Biochemist: The surface in question belongs to a flavin reductase like domain-containing protein from Pseudomonadota. The binder covers a mostly apolar patch of strands and loops, including an exposed strand edge, with a few charged residues around it. The binder is a 94-residue miniprotein that meets this patch with its third strand and second helix. The two chains are these.
Target sequence: MGSFATGVTIVTTMTDRGPLGMTVNSFTSVSLDPPLVLWSPARKSARFPAFEAANHFAVHILSADQRKLADMFSNSGFEAFDDLEYTRGIGDVPLLNDCTARFECSHAAGHDGGDHLIVVGEVLRISACDKPSLLFYRGEFTGFS
Starting binder sequence: GYISDKELDKLKEKVKKRLKKYLEEQGYKDVDIDVKFKQDGNILTVTVTIKFGDKLLVIITVTVPIDTDDEEEIFVEIMEKVMPKLKAILQAMQ

Structure prediction before any mutation:
Amino acid sequence: MGSFATGVTIVTTMTDRGPLGMTVNSFTSVSLDPPLVLWSPARKSARFPAFEAANHFAVHILSADQRKLADMFSNSGFEAFDDLEYTRGIGDVPLLNDCTARFECSHAAGHDGGDHLIVVGEVLRISACDKPSLLFYRGEFTGFS
Amino acid sequence: GYISDKELDKLKEKVKKRLKKYLEEQGYKDVDIDVKFKQDGNILTVTVTIKFGDKLLVIITVTVPIDTDDEEEIFVEIMEKVMPKLKAILQAMQ
Repeated sequence: MGSFATGVTIVTTMTDRGPLGMTVNSFTSVSLDPPLVLWSPARKSARFPAFEAANHFAVHILSADQRKLADMFSNSGFEAFDDLEYTRGIGDVPLLNDCTARFECSHAAGHDGGDHLIVVGEVLRISACDKPSLLFYRGEFTGFS
Repeated sequence: GYISDKELDKLKEKVKKRLKKYLEEQGYKDVDIDVKFKQDGNILTVTVTIKFGDKLLVIITVTVPIDTDDEEEIFVEIMEKVMPKLKAILQAMQ
């Protein structure tokens, strides 16, 4: 039951209060033509209103050496950026460096998923590198290459 | 190791040609491919940019060691790192 590994991601957006991020372990491709992805923020999250309102967002597939980053954005969405270097991408979205893959998206749709919203994004730019992914397996972080 | 600009230009064209052939075989039309190199000591950073039509931009960055002056060996190492990432991206996006 707990033998499935899942990729660890951080979803980011820019808000009136500054950059915001959220560690999640859900992310699914949907289509290549048009290029669509989805992720599902929980409605009870304090960060939900910002991600529901976001016109652009970026999904970061973390590298195996980015466990600290995953922990930071699990506990805090705004304060995690206080001492973190980032660049700005499409839609002024904060981009995290050194991840194994990054999907810059525009908001395409939101669908009711019960206690979650299913956010569909249209992918505008994919950036990838040859670093191994950070995985979440049996309740723990690990690396897989 | 060091690779001259002229040798990098030849390597760039080989990488572009192989990637374009692969993408055409997979049914993708109207792709633009750019390849850029950055040498830093004995490390060659390779950035491949693939534009699919007017909508999707894919950027793959890999590093390979410059531990040989055999351009064919360097080309093979580049493709061994780039192709799995490209295949994974295409497979994920279907």

Structural biologist: Nothing here has been tested at the bench: the structures are computed, and so is every effect on binding. In the starting model, binder strand 3 pairs through its backbone with target residues Leu124, Ile126, Ala128 and Asp130. Binder Leu56 and Met93 cover apolar target residues, including Pro35, while binder Lys81 forms a salt bridge with target Asp130. That design is the first reference.

Biochemist: Take K55E/L56M/V62N/Q94Y. On strand 3, Lys55 grazes target Val123 and Leu124, Leu56 covers Pro35, Val123 and Ile126, and Val62 rests against Asp130. Gln94, in the loop after helix 2, has no lasting contact. True or false: this mutant is a weaker binder?

Structural biologist: True, by prediction it becomes weaker, so the reference stands. Met56 keeps the old contacts and Tyr94 gains Leu32, but Asn62 only grazes Asp130. Glu55 now sits near target Asp33, and two negative charges probably repel. With four replacements together, the blame can't be assigned.

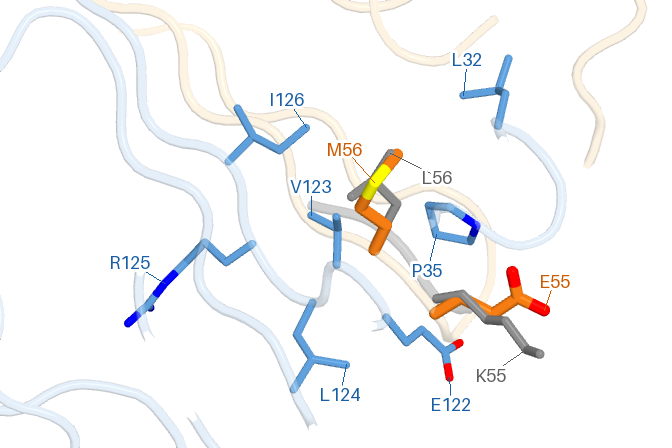
L56M and K55E beside target residues Leu32, Pro35, Val123, Leu124 and Ile126, with the old side chains gray, the new ones orange and the target's residues blue. Here and below, any dashes link polar atoms that lie close in one sampled model; only those that persist from model to model count as bonds in the text.

Biochemist: Next, M93Q on helix 2. Met93 touches target Leu32, Pro35 and Val37, and its backbone hydrogen-bonds with that of Leu32. Does the mutant bind better or worse than the reference?

Structural biologist: Neither; predicted binding is about the same, and Met93 stays. Gln93 still touches Leu32, but loses Pro35 and Val37, and its backbone now hydrogen-bonds to Ser29. The contacts alone don't explain why losing that apolar cover costs so little.

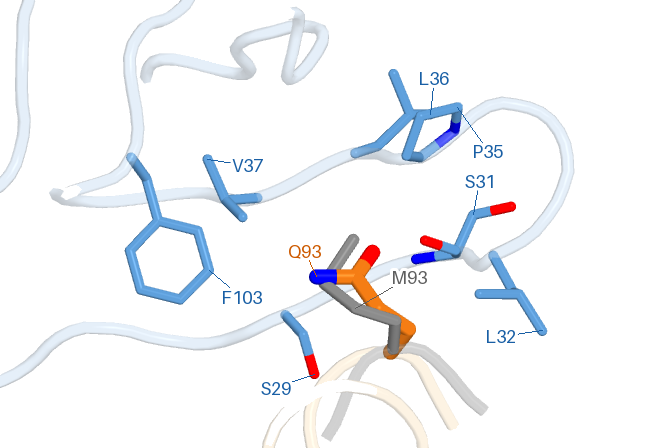
M93Q beside target residues Ser29, Leu32, Pro35 and Val37.

Biochemist: Now L56W/I59N/K85I. Leu56 covers Pro35, Val123 and Ile126. Ile59, also on strand 3, lies on Arg125 and pairs through its backbone with Ile126 and Ala128. Lys85, on helix 2, hydrogen-bonds to Thr100 and to the backbone of Cys129. Is this a gain-of-affinity mutant?

Structural biologist: Yes, predicted affinity improves, and all three replacements enter the reference. Trp56 reaches Leu32, Pro35, Leu124 and Ile126. Asn59 keeps the backbone pairing and touches Ser127, while Ile85 trades hydrogen bonds for contact with Cys129 and Asp130. The larger aromatic at 56 likely suits this apolar patch, though its share of the gain isn't isolated.

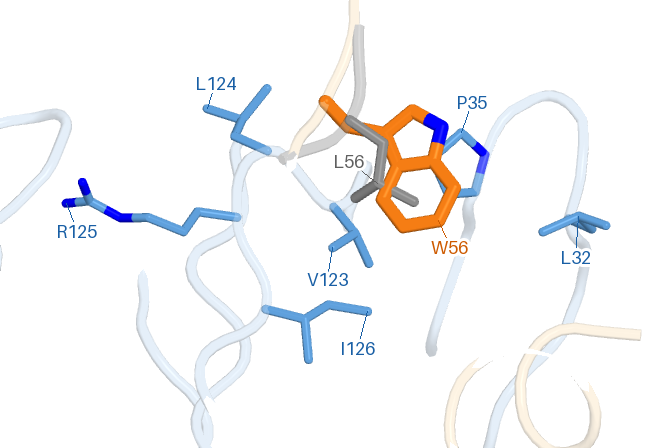
L56W beside target residues Leu32, Pro35, Leu124 and Ile126.

Biochemist: On that new reference, consider Y28E/K55L/T61L/I89L. Tyr28, in a loop, covers Leu32, and Lys55 grazes Leu124. Thr61, on strand 3, pairs through its backbone with Ala128, and Ile89, on helix 2, touches Ile126. True or false: the mutant binds more weakly?

Structural biologist: True, it is predicted to be weaker, and the reference is kept. Leu55, Leu61 and Leu89 hold much the same contacts as before, but Glu28 touches nothing on the target. Losing the aromatic contact with Leu32 may contribute, although the four replacements aren't separated.

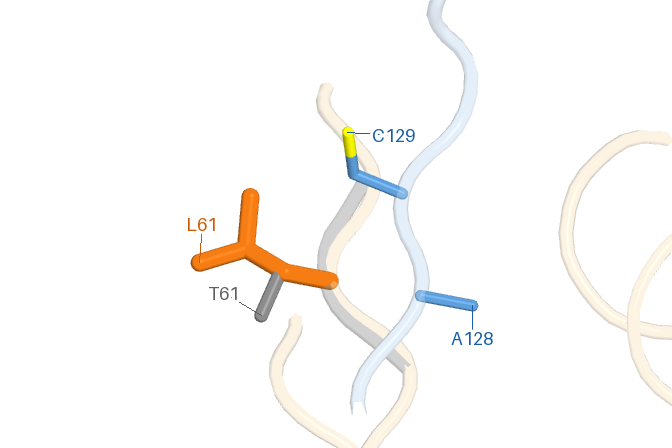
T61L beside target residues Ala128 and Cys129.

Biochemist: I85Q is a single replacement. Ile85 rests on target Cys129 and Asp130. Would Gln85 bind better or worse than the reference?

Structural biologist: Far worse, according to the prediction, so Ile85 stays. Gln85 gives up the side-chain packing for a hydrogen bond to the backbone of Cys129. Since nothing else changes, the drop belongs to this position: an apolar side chain seems to be worth more here than that polar contact.

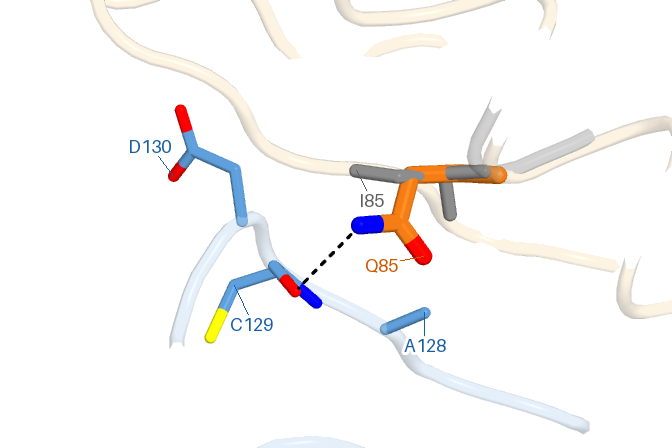
I85Q beside target residues Ala128, Cys129 and Asp130.

Biochemist: What about K55E/N59H/V62I/K81R? Lys55 grazes Leu124, and Asn59 touches Ser127 while its backbone pairs with Ile126 and Ala128. Val62 rests on Asp130, and Lys81, on helix 2, forms a salt bridge with the same residue. Is affinity gained?

Structural biologist: No, it is predicted to fall sharply, and none of the four is carried forward. His59 and Ile62 keep their predecessors' contacts. Arg81 merely grazes Asp130, however, so the salt bridge is gone, and Glu55 again lies near the like-charged Asp33. Both charge changes are plausible causes, but neither is isolated.

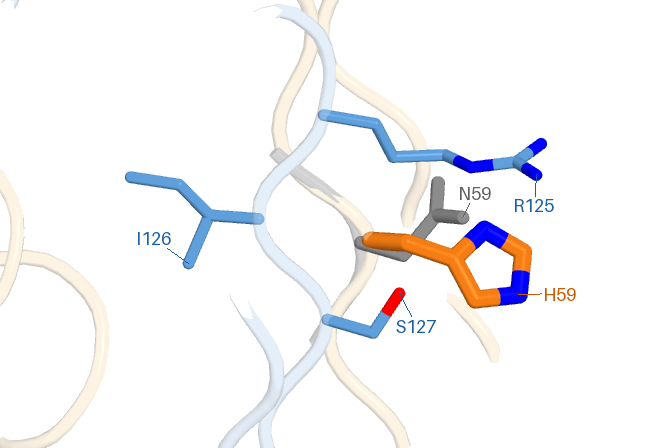
N59H beside target residues Arg125, Ile126 and Ser127.

Biochemist: Then L57Y/V58D/V62E, all on strand 3. Leu57 pairs through its backbone with Leu124 and Ile126 and lies on Arg125, Val58 grazes Ile126, and Val62 rests on Asp130. True or false: this is a weaker binder?

Structural biologist: True, and by a wide margin in the prediction; the reference is unchanged. The model can't settle on how this mutant docks, so no new contacts can be read from it. Glu62 would bring a negative charge towards Asp130, which may hurt, but the three effects can't be told apart.

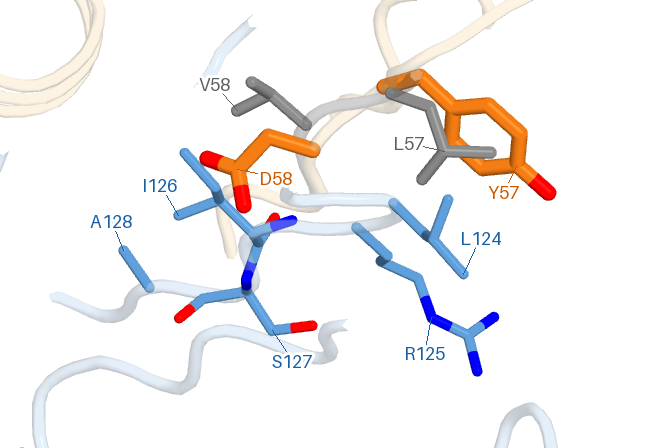
L57Y and V58D, with the mutant laid onto the earlier design's pose, beside target residues Leu124, Arg125, Ile126 and Ala128.

Biochemist: A92F is another single replacement on helix 2. Ala92's recorded contact is a hydrogen bond from its backbone to Ser29. Is the mutant better or worse than the reference?

Structural biologist: Better, the model predicts, and Phe92 joins the reference. The backbone hydrogen bond remains, and the new ring packs against Phe27, Thr28, Ser29 and Phe103. This replacement stands alone, so the predicted gain is its own, probably from a large aromatic side chain meeting two target phenylalanines.

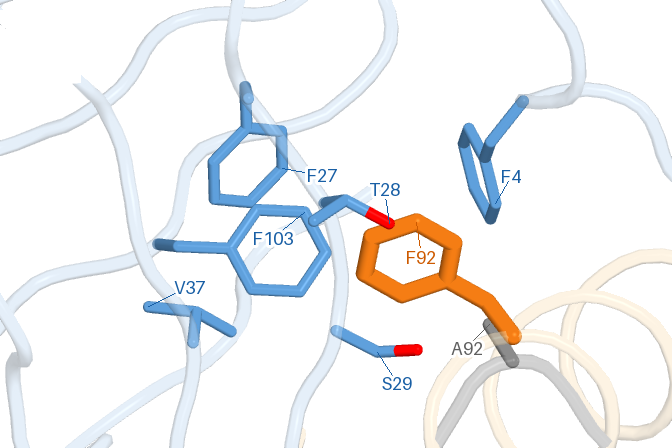
A92F beside target residues Phe27, Thr28, Ser29 and Phe103.

Biochemist: With Phe92 in place, look at V62A/I85Y/M93D. Val62 touches Asp130, Ile85 touches Cys129 and Asp130, and Met93 covers Pro35, Val37 and Ile126. Does affinity improve?

Structural biologist: No, it is predicted to drop a long way, and the reference holds. Ala62 still touches Asp130. Tyr85 even adds contacts, with Ala128 and with the backbones of Cys129 and Lys131. Asp93, though, touches nothing, and a charged side chain is a poor match for the apolar residues Met93 covered. That may matter most, but the trio isn't separated.

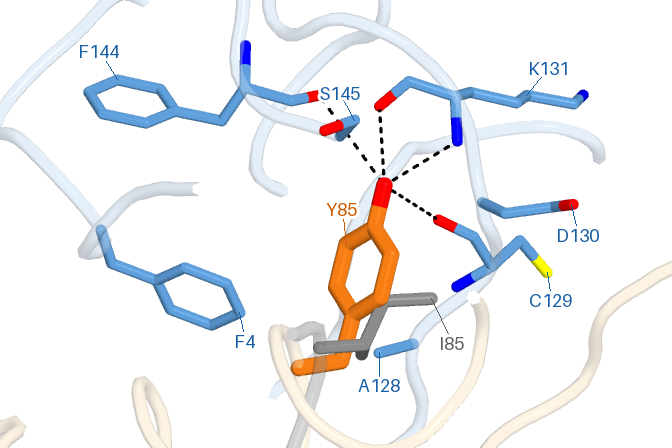
I85Y beside target residues Ala128, Cys129, Asp130 and Lys131.

Biochemist: N59I restores the starting residue on strand 3. Asn59 touches Ser127, with its backbone paired to Ile126 and Ala128. True or false: the replacement weakens the binder?

Structural biologist: False; predicted binding barely shifts, and the reference keeps Asn59. Ile59 lies on Arg125 instead of Ser127, with the same backbone pairing. That shared pairing may be why the side chain matters little.

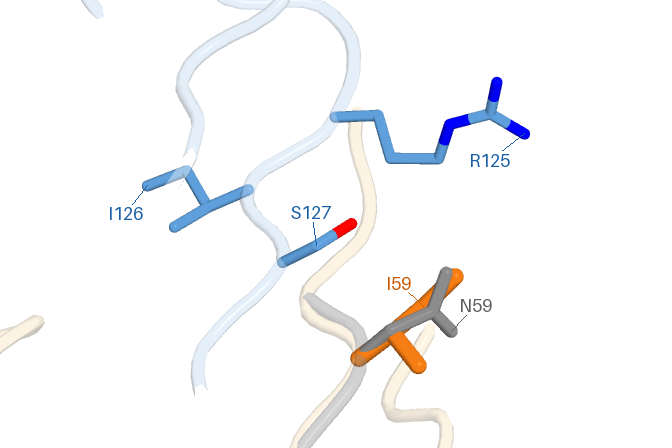
N59I beside target residues Arg125, Ile126 and Ser127.

Biochemist: Next comes K55M/T61Y/V62R/I89L. In this reference Lys55 forms a salt bridge with Asp33. Thr61 pairs through its backbone with Ala128, Val62 rests on Asp130, and Ile89 on Ile126. Better or worse?

Structural biologist: Far worse in the prediction, so all four are dropped. Tyr61 and Leu89 each add a contact, to Ser127 and Ala128 respectively. Arg62 forms its own salt bridge with Asp130, but Lys81 loses the one it had there, and Met55 can't replace the charge pair with Asp33. Those losses may contribute, yet the contacts don't account for so large a fall.

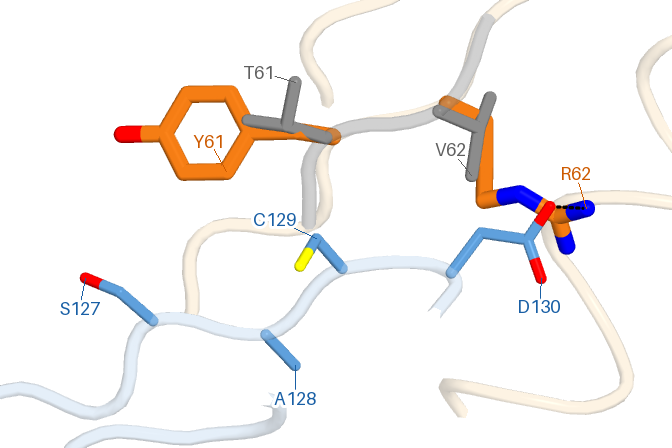
T61Y and V62R beside target residues Ser127, Ala128 and Asp130.

Biochemist: K55R keeps the positive charge at a position that pairs with Asp33. Is it a gain-of-affinity replacement?

Structural biologist: No, affinity is predicted to be unchanged, and Lys55 remains. Arg55 forms its salt bridge with Glu122 rather than Asp33. Swapping one acidic partner for another probably leaves the balance even.

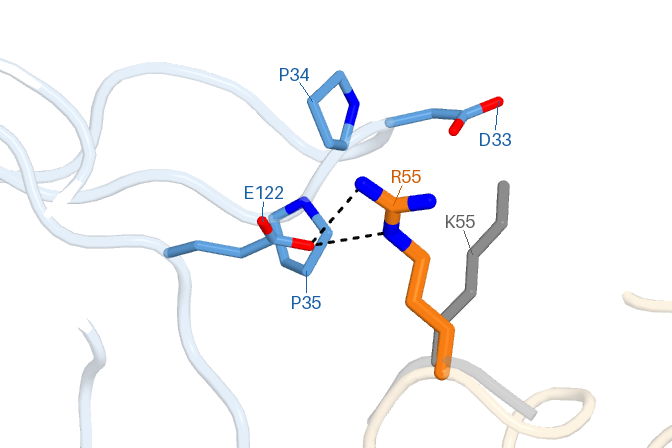
K55R beside target residues Asp33 and Glu122.

Biochemist: Q94N shortens a side chain in the loop after helix 2, where Gln94 just grazes Leu32. True or false: the binder gets weaker?

Structural biologist: False; the prediction hardly moves, and the reference keeps Gln94. Asn94 makes the same glancing contact. Both side chains are polar and uncharged, and neither seems to be doing much here.

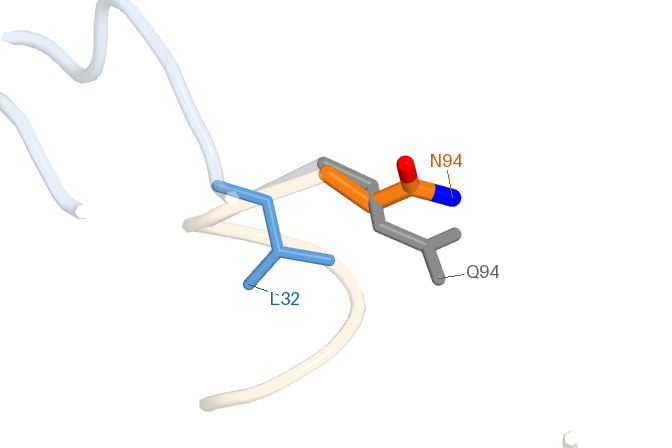
Q94N beside target residue Leu32.

Biochemist: Now V58T/I60F/I85L/A88E. Val58 touches Ile126, Ile60 on the same strand grazes Ala128, and Ile85 rests on Cys129 and Asp130. Ala88, on helix 2, has no lasting contact. Does this bind better or worse than the reference?

Structural biologist: Far worse, as predicted, and the reference stays put. Thr58 adds a hydrogen bond to the backbone of Ile126, Phe60 packs on Ala128, and Glu88 reaches Gly2, Ser3 and Phe4. Against that, Leu85 loses Asp130, as does the salt bridge from Lys81, and Trp56 loses Leu32. The contacts don't show which change is responsible.

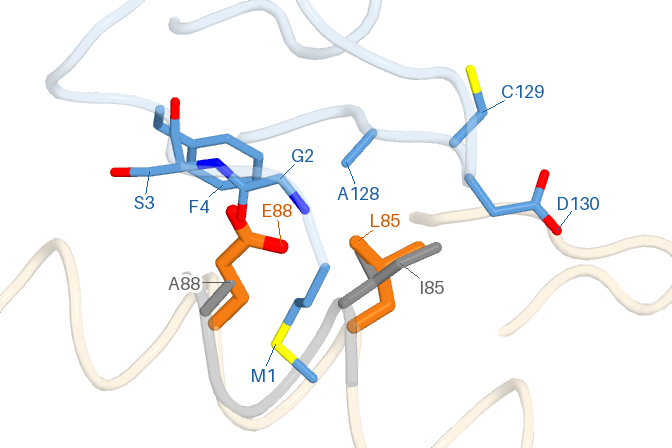
I85L and A88E beside target residues Gly2, Ser3, Phe4, Ala128 and Cys129.

Biochemist: Consider L57E/V58I/N59I/Q94N. Leu57 lies on Arg125 and pairs through its backbone with Leu124 and Ile126. Val58 touches Ile126, Asn59 touches Ser127 beside its own backbone pairing, and Gln94 grazes Leu32. Is affinity gained?

Structural biologist: Yes, it is predicted to improve, and all four enter the reference. Glu57 keeps the backbone pairing and adds a salt bridge with Arg125, opposite charges that probably attract. Ile58 only grazes Ile126, and Lys55 loses its salt bridge with Asp33. N59I and Q94N each made little difference alone, so L57E is the likelier source, but V58I isn't ruled out.

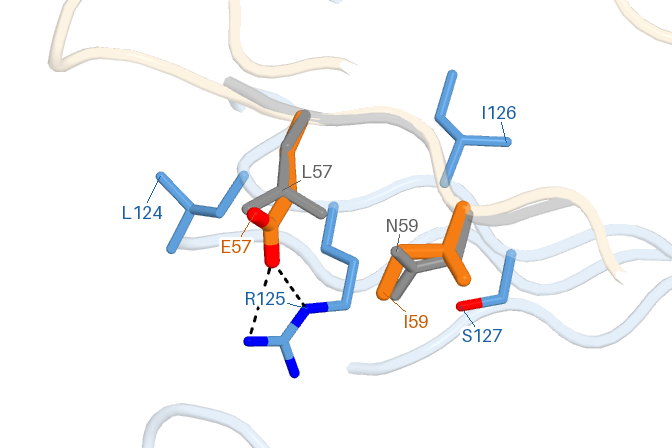
N59I and L57E beside target residues Leu124, Arg125, Ile126 and Ser127.

Biochemist: On this reference, V62I enlarges the side chain resting on Asp130. True or false: it makes a weaker binder?

Structural biologist: False; predicted binding is about the same, and Val62 is retained. Ile62 touches the same target residue. The two side chains are both apolar and close in size, which probably explains the small effect.

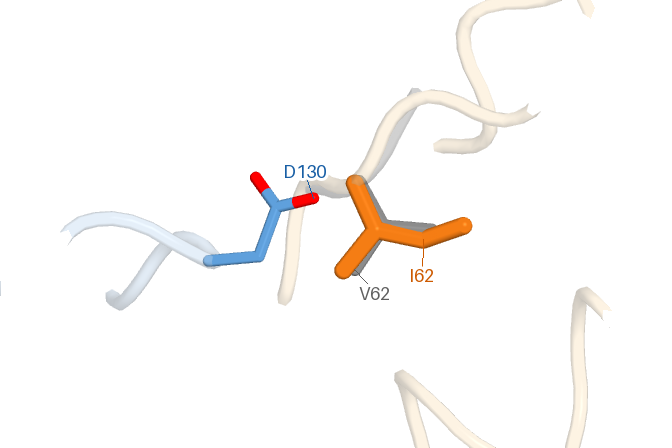
V62I beside target residue Asp130.

Biochemist: And F92M/M93E/N94D? Phe92 packs on Phe27, Thr28, Ser29 and Phe103. Met93 covers Pro35, Val37 and Ile126, with its backbone bonded to that of Leu32, and Asn94 grazes Leu32. Better or worse?

Structural biologist: Worse, by prediction, so the reference is kept. Met92, Glu93 and Asp94 all lack a lasting contact with the target. Losing the aromatic at 92 and placing a charge at 93 likely both hurt, though their shares are unknown.

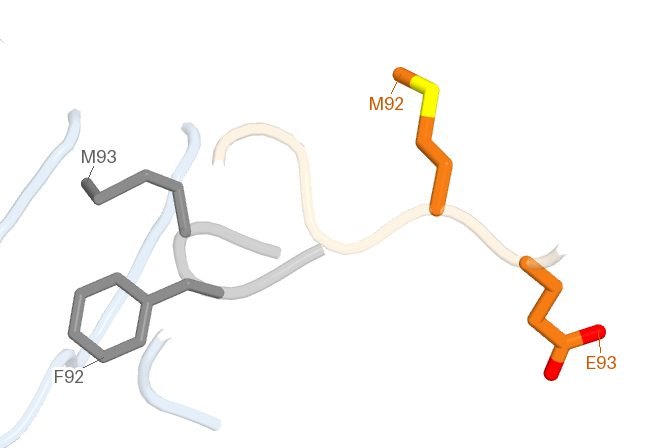
F92M and M93E, with the old binder laid onto the new pose; no target residue is close enough to be drawn.

Biochemist: That completes the set. Which design comes out on top?

Structural biologist: The reference just defended, which differs from the start by L56W, L57E, V58I, K85I, A92F and Q94N. Its predicted binding is far better than the starting design's, and the model is confident of the interface.
Final binder sequence: GYISDKELDKLKEKVKKRLKKYLEEQGYKDVDIDVKFKQDGNILTVTVTIKFGDKWEIIITVTVPIDTDDEEEIFVEIMEKVMPILKAILQFMN

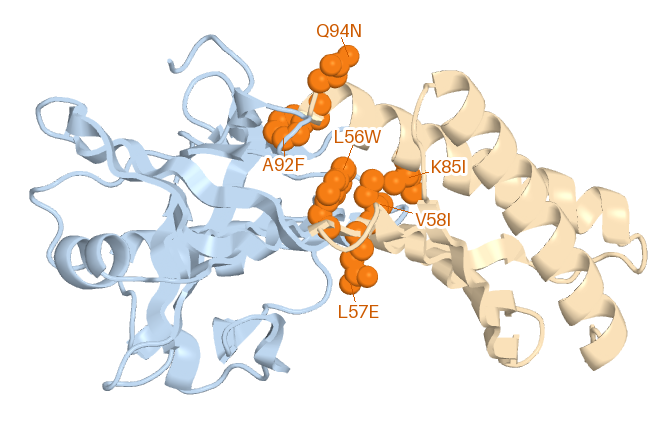
The whole final complex, with the target pale blue, the binder pale orange and the side chains that differ from the start shown as orange spheres.

Biochemist: So what does this target want from a binder?

Structural biologist: The predictions favor a strand paired along target residues 124 to 128, with apolar and aromatic side chains around it. The clearest lessons come from single replacements: Phe at 92, against Phe27 and Phe103, and Ile rather than Gln at 85, against Cys129 and Asp130. Trp at 56 fits the patch around Leu32 and Pro35, but it arrived in a group.

Biochemist: And the charges?

Structural biologist: Match them to the target. Glu57 facing Arg125 looks favorable, again from a group, and Lys81 facing Asp130 is worth keeping. At 55, Lys and Arg are predicted to be equivalent, while Glu, near Asp33, appears only in weaker mutants. At 62, Val and Ile do equally well, and Glu beside Asp130 is best avoided.

Biochemist: Where is there freedom, and where is there risk?

Structural biologist: Position 59 accepts Asn or Ile, and 94 accepts Gln or Asn. Met93 is a sound choice. Gln was tolerated there in the starting design, but Asp and Glu occur only in mutants predicted to be weaker. Tyr28 is also best left alone, since its one replacement, Glu, lost contact in a weaker group. More contacts don't guarantee a better prediction either: Tyr85 and Glu88 both added some, in mutants that fell far behind.